Researcher: The target is a HyaD/HybD family hydrogenase maturation endopeptidase from Gemmatimonadota, and the sequence may be one domain of it.
Target sequence: MPNPDARAIVVLGLGNMLMADDGVGLAALARLADEWFIPPDVDLVDGGTWGMNLLPIIESTDRLLVLDAIDHGREPGTLLALRDGEVPRFLATKLSPHQVDLREVLALAQLRGTLPRELVALGLQPALVEMSTALSPVVEARLGALVESAARTLAGWGVDCFPLSGALHA
Starting minibinder, 84 residues: MSRFRRRENPLEFDPEEIEEVVEYYGEYLPEEAKEKLRNKDRTEEEGIVLAVLAASRGRRDPDFTEEDEEFYQKVIEEYNKALQ

Co-folded model of the target and the binder:
Amino acid sequence: MPNPDARAIVVLGLGNMLMADDGVGLAALARLADEWFIPPDVDLVDGGTWGMNLLPIIESTDRLLVLDAIDHGREPGTLLALRDGEVPRFLATKLSPHQVDLREVLALAQLRGTLPRELVALGLQPALVEMSTALSPVVEARLGALVESAARTLAGWGVDCFPLSGALHA
Amino acid sequence: MSRFRRRENPLEFDPEEIEEVVEYYGEYLPEEAKEKLRNKDRTEEEGIVLAVLAASRGRRDPDFTEEDEEFYQKVIEEYNKALQ
């Protein structure tokens, strides 16, 4: 097992903000960072196009939460959760290219004995993947639900996180 | 013609294919990890890992086809069935 006693909790945002709904994971990460108190011992990481540089991050992580678009053939905007072995199986359904396939990094970590103890991927079913900096209306309308689900996942791991300005607005 | 090794039994990797994967990822793989990939008794999880790495190496090659992608997806699916 990876080093569970010394491990950080990492939230890793993936995707491409220039490709419409393929940016939803990064949008959720940014919103989590901006609208929620997240203790500093939780690392919020923009996974962008880091390539194999993700491997040392993954290998030092006990609990990993991935935020990304998840194309599972559902209605656009559907919130989807994948756990552990499900994550590598479904990351291949991403609609836009990445230089590094997270499945590849996770496969290497598995062979090296350094997989996170818990691995969760949360995302929305995309409606539109094309050159655009805007999320589709249906995915944008569901972004808050994705961010809230991410916060609930962190809370389930014992993270003391709470909304900053959103609670005052509600 | 595909340069990627499709085979009649998707669960039986060609030893040459395995060595290409091991060589490609070598700096990331300690010897015991390489032995896991070479072992005919590899677990279903190790088989999925091998298929993921083979496909990922393949996607970097301009000759890698949609048919090659479908083949590796079939390999992964067969191992997943065995895990259930």
Structures and outcomes alike are computed here, and none of the gains, losses or ties has been measured.

Researcher: The first candidate pairs A33E with L53E. In the baseline, the binder's Ala33 (helix 2) packs against the target's Leu111, and its Leu53 (helix 3) against Ala107 and Leu108. What is the expected binding outcome?

Modeller: Probably much diminished binding, so the baseline stays. The model finds no placement it trusts, so there are no new contacts to read. A likely reason is that both swaps push negative charge toward nonpolar side chains, though the pair can't be separated.

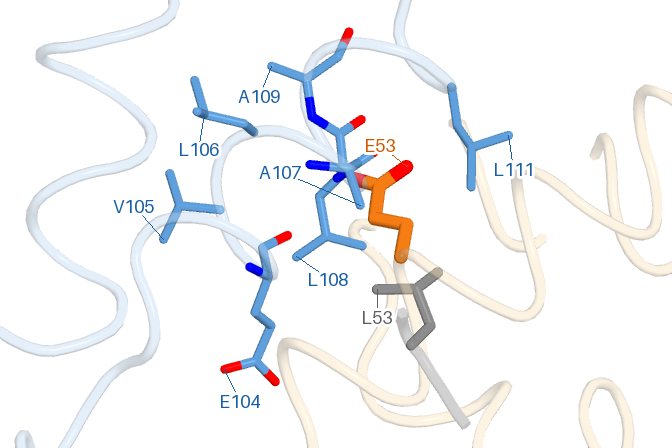
L53E near the target's Ala107 and Leu108, with the old side chain in gray, the new one in orange and target residues in blue. Only one of the repeated predictions is pictured each time, with dashes for its possible hydrogen bonds; only those that persist from model to model count as bonds in the text.

Researcher: Next, D41E with R59D. Asp41 is in a loop, with no steady contact. Arg59, on helix 3, sits close to the target's Arg103. Does this candidate bind the target less well than the baseline?

Modeller: No, it is predicted to bind better, and both swaps carry forward. Asp59 only grazes Val100 and Arg103. Nearby, Val52 gains contact with Ala92, while Asn80 loses Arg89. The gain plausibly comes from removing two like charges that sat side by side, but D41E came along too.

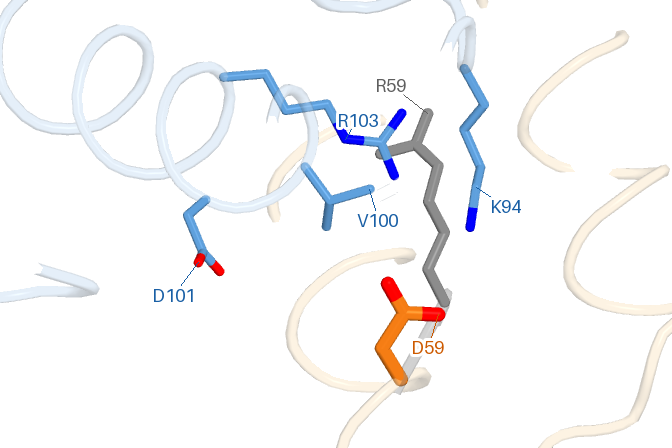
R59D beside the target's Val100 and Arg103.

Researcher: Now Y25H with E45F. Tyr25, on helix 1, hydrogen-bonds to the target's Glu104 and packs on it and Leu108. Glu45, on helix 3, forms a salt bridge with Arg89. Is binding better, or not?

Modeller: Not. It's predicted to be far worse, and the baseline holds. No reliable pose emerges. Phenylalanine can't pair with Arg89's charge, which may be part of the trouble; how much His25 adds is unknown.

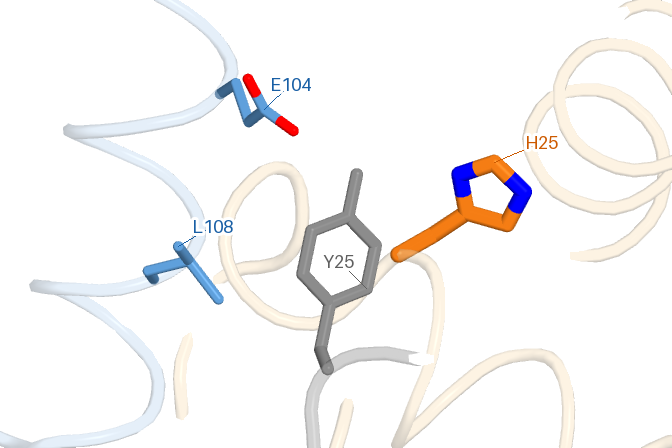
Y25H near the target's Glu104 and Leu108.

Researcher: We are deciding which designs to keep. With R60N and I76W, Arg60 (helix 3) gives up a salt bridge with the target's Glu104, and Ile76 (helix 4) gives up its packing on Ala92. Should this candidate bind worse than the baseline?

Modeller: Yes, far worse by prediction, so neither swap is kept. Asn60 merely grazes Glu104. Trp76 reaches widely, hydrogen-bonding to Ala92's backbone and packing on Ala92, Thr93, Leu95 and Arg103. Leu29 and Glu45 also pick up contacts, with Leu108 and Gln110, while Val52 loses Ala92. The lost charge pair may outweigh all that, but the two swaps aren't isolated.

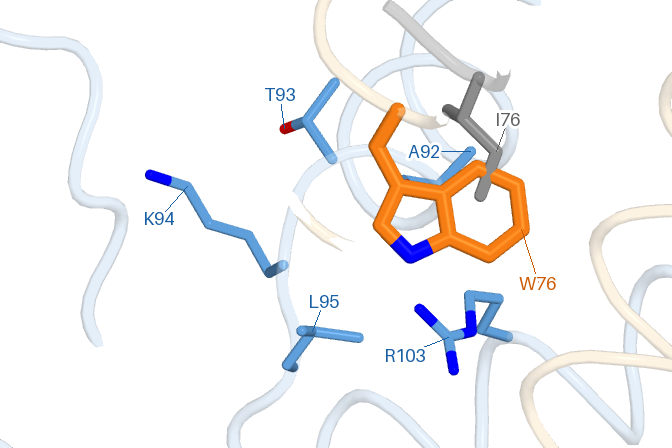
I76W against the target's Ala92, Thr93, Leu95 and Arg103.

Researcher: What is the expected outcome of E45D with I76K? Glu45 still pairs with the target's Arg89, and Ile76 still packs on Ala92.

Modeller: Probably much diminished binding; the baseline is unchanged. The pose can't be trusted. Asp45 keeps the negative charge on a shorter side chain, and Lys76 puts a charge where a nonpolar group sat. Either could hurt.

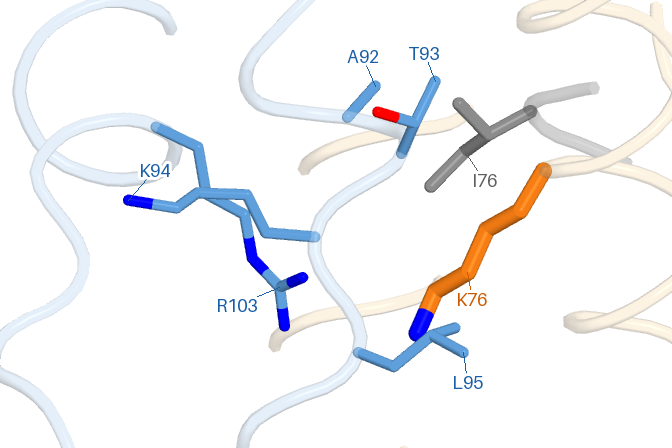
I76K near the target's Ala92 and Thr93.

Researcher: Then Y25F with I76R. Tyr25 has its hydrogen bond to the target's Glu104 and its packing on Glu104 and Leu108; Ile76 has Ala92. Does this candidate bind less well than the baseline?

Modeller: Yes, far less well in the predictions, and it is dropped. Phe25 keeps Leu108 but loses Glu104 altogether, as expected without the hydroxyl. Arg76 hydrogen-bonds to Ala92's backbone and packs on Ala92, Thr93 and Leu95. Leu29 gains Leu108, and Glu45 gains a hydrogen bond to Gln110. As with Trp76, extra contacts here don't bring a better prediction.

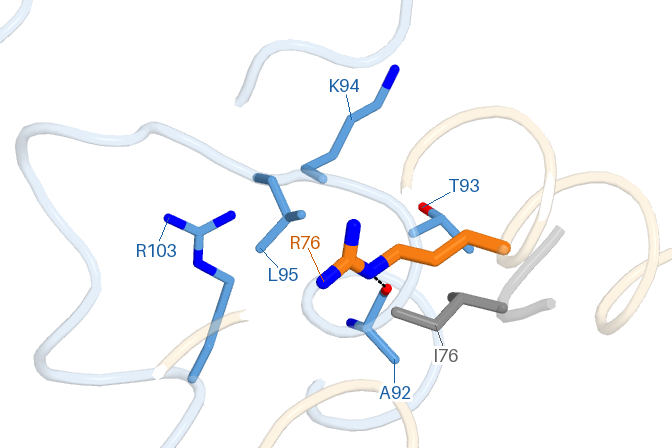
I76R against the target's Ala92, Thr93 and Leu95.

Researcher: A33K with Q73E: Ala33 packs on the target's Leu111, and Gln73, on helix 4, packs on Thr93. Is binding better after these swaps, or not?

Modeller: Not. It's modelled as far worse, so the baseline stands. Yet Lys33 still packs on Leu111, and Glu73 forms a salt bridge with Arg103. The contacts don't explain the drop.

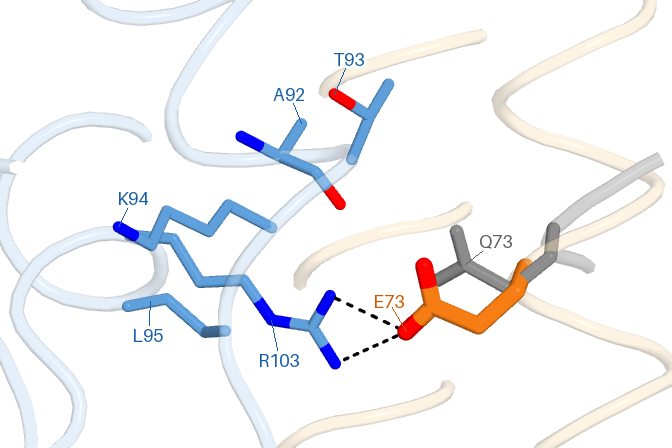
Q73E, paired with A33K, near the target's Thr93 and Arg103.

Researcher: Keep Q73E but make the other swap A33S. The old contacts are the same: Ala33 on the target's Leu111, Gln73 on Thr93. Should this candidate bind worse than the baseline?

Modeller: Yes, worse by prediction, though not by as much as the lysine version. The baseline remains. Ser33 packs on Leu111 and hydrogen-bonds to its backbone, Glu73 has no steady contact, and Asn80 regains Arg89. Again the contacts don't account for the loss. Since Q73E is shared, the comparison suggests serine is easier to tolerate at 33 than lysine.

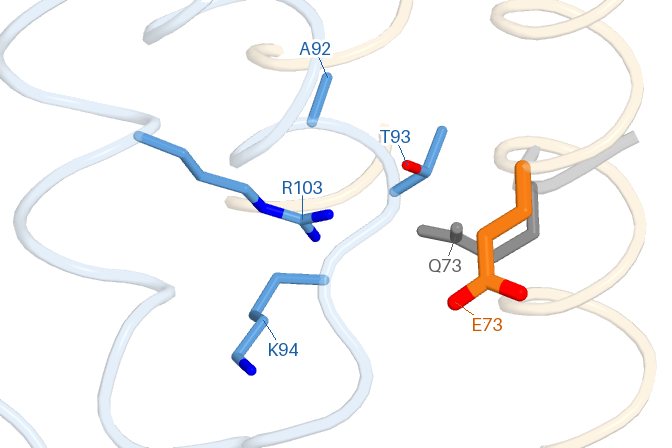
Q73E, paired with A33S, near the target's Thr93 and Arg103.

Researcher: What is the expected outcome of L29V with L53A? Leu29, in a loop, packs on the target's Leu111; Leu53 packs on Ala107 and Leu108.

Modeller: Probably much diminished binding, with nothing carried forward. The model offers no dependable pose. Both swaps trim nonpolar side chains, so lost hydrophobic contact is a fair guess, with the blame unassigned.

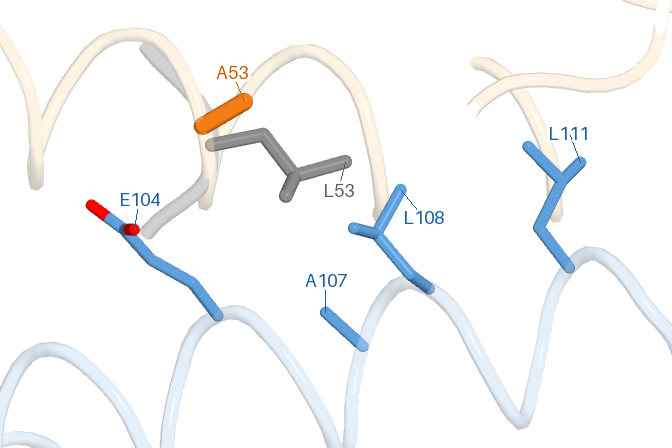
L53A near the target's Ala107 and Leu108.

Researcher: Y28R with E45R. Tyr28, on helix 1, packs on the target's Met52, Leu55 and Leu108, and its backbone hydrogen-bonds to Arg112. Glu45 holds Arg89. Does this candidate bind less well than the baseline?

Modeller: Yes, far less well, the predictions say, and the baseline is kept. There is no believable pose to inspect. Arg45 would turn an attraction to Arg89 into a repulsion, and Arg28 would bring charge to a largely nonpolar patch. Both are plausible causes.

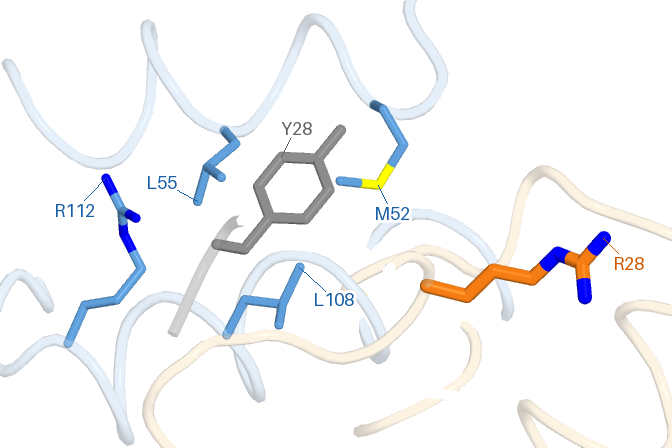
Y28R near the target's Met52, Leu55, Leu108 and Arg112.

Researcher: A55L with N80L. Ala55, on helix 3, just grazes the target's Arg103; Asn80, on helix 4, lightly touches Arg89 and Thr93. Is binding better, or not?

Modeller: Better, by prediction, and both swaps join the baseline. Leu55 still only grazes Arg103, but Leu80 now packs firmly on Arg89. The larger nonpolar side chain at 80 may help by covering more of that arginine, though A55L could contribute.

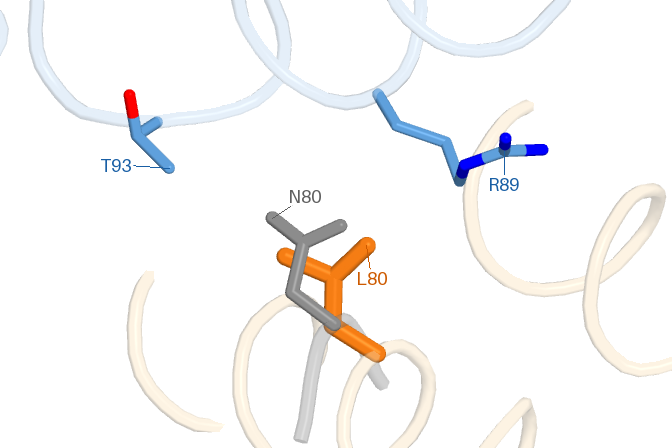
N80L beside the target's Arg89 and Thr93.

Researcher: With K36R and I76S, Lys36 (helix 2) has a slight touch on the target's Leu111, and Ile76 packs on Ala92. Should this candidate bind worse than the baseline?

Modeller: Yes, it's expected to be far worse, and the baseline doesn't move. Arg36 gains a hydrogen bond to Leu111's backbone, while Ser76 scarcely meets Ala92. Losing nonpolar contact at 76 is the likelier reason, but it isn't tested alone.

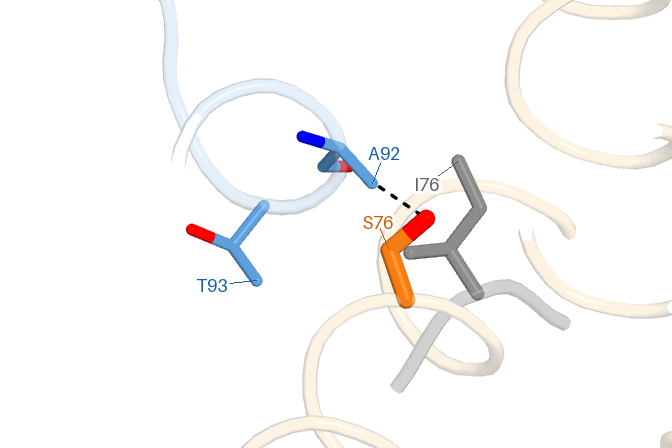
I76S near the target's Ala92 and Thr93.

Researcher: What is the expected outcome of L37A with L83F? Leu37, on helix 2, packs on the target's Leu111, and Leu83, on helix 4, packs on Arg89.

Modeller: Probably diminished binding, so both swaps are left out. Ala37 has no steady contact, whereas Phe83 still packs on Arg89. The shortened side chain at 37 is the visible loss and a reasonable suspect.

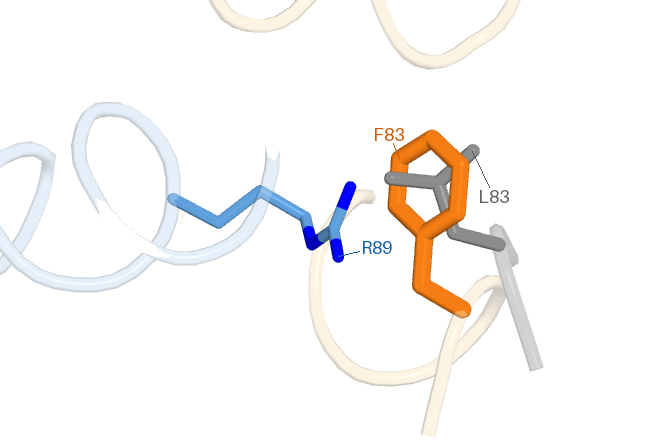
L83F against the target's Arg89.

Researcher: R42Y with V49A. Arg42 is in a loop and has no steady contact; Val49, on helix 3, packs on the target's Ala107, Gln110 and Leu111. Does this candidate bind less well than the baseline?

Modeller: No, it is predicted to bind better, and both swaps are carried forward. Tyr42 still touches nothing steadily. Ala49 keeps all three of its partners, Glu46 gains Leu111 and Leu53 gains Glu104, while Ala33 loses Leu111. Perhaps the smaller side chain lets neighbors settle closer, but R42Y isn't ruled out as a contributor.

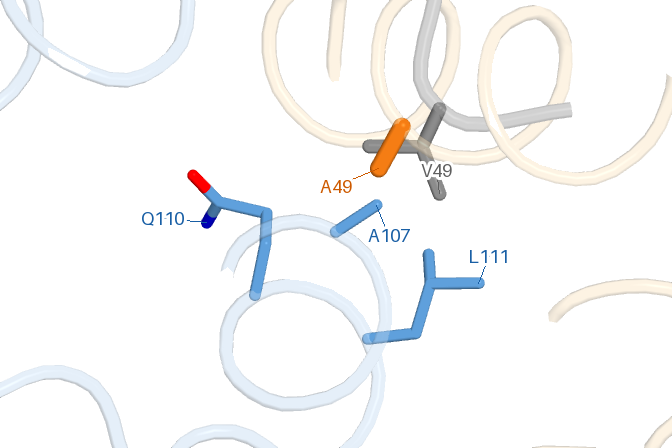
V49A against the target's Ala107, Gln110 and Leu111.

Researcher: A49K with V52M. Ala49 has those same three partners; the binder's Val52, also on helix 3, packs on the target's Ala92, Arg103 and Ala107. Is binding better, or not?

Modeller: Not. It's worse by prediction, and the baseline stays. Lys49 keeps its partners, and the binder's Met52 trades Ala92 for Leu91. Leu29 gains Leu108, Leu55 gains Ala92, and Ser56 gains a hydrogen bond to Arg103. But Glu45 loses its salt bridge with Arg89, and Leu83 loses its packing there. Those losses may explain the result, whichever swap causes them.

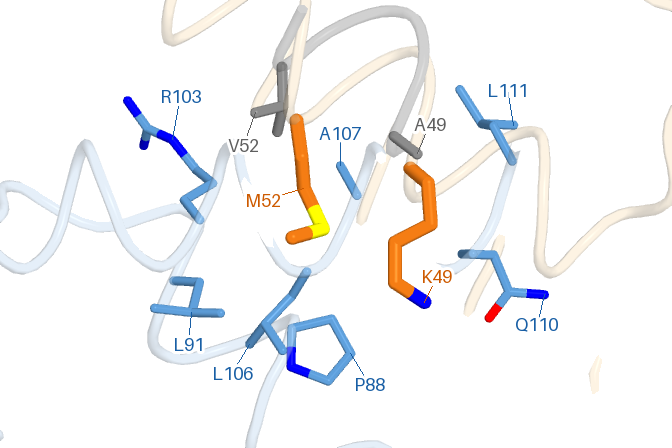
A49K and V52M near the target's Leu91, Arg103, Ala107, Gln110 and Leu111.

Researcher: Which design is best overall, then?

Modeller: The one with D41E, R59D, A55L, N80L, R42Y and V49A, predicted to bind far better than the starting design.
Best design: MSRFRRRENPLEFDPEEIEEVVEYYGEYLPEEAKEKLRNKEYTEEEGIALAVLALSRGDRDPDFTEEDEEFYQKVIEEYLKALQ

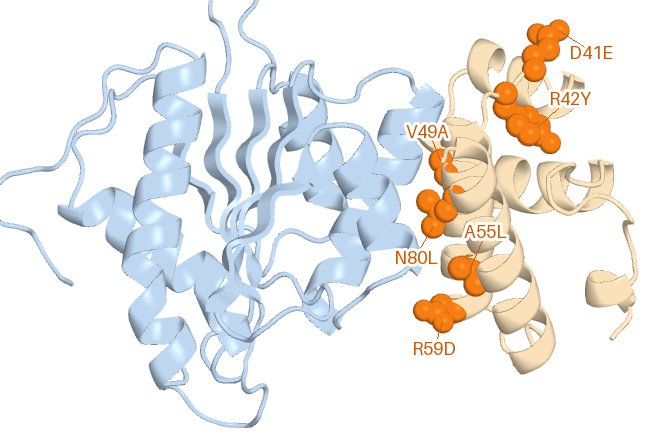
The whole final complex, with the target in pale blue, the binder in pale orange and the side chains that differ from the start as orange spheres.

Researcher: What does this target want from a binder?

Modeller: The predictions favor a nonpolar core with a few well-placed charges. Leu29, Leu37 and Leu53 cover the target's Leu111, Ala107 and Leu108, and every replacement tried there ranks lower, always alongside another swap. Tyr25 and Tyr28 seem best left as tyrosines, serving both packing and hydrogen bonding.

For charge, Glu45 suits the target's Arg89 and Arg60 suits Glu104. Phenylalanine, aspartate and arginine all fail at 45, again in company. Arginine at 59, next to the target's Arg103, looks worth avoiding.

On helix 4, Ile76 fits Ala92: tryptophan, lysine, arginine and serine all come in pairs that rank far worse. Leucine at 80 appears to suit Arg89. At 49, small alanine looks favorable and lysine doubtful, while Ala33 is best left alone. Above all, more contacts don't guarantee a better prediction.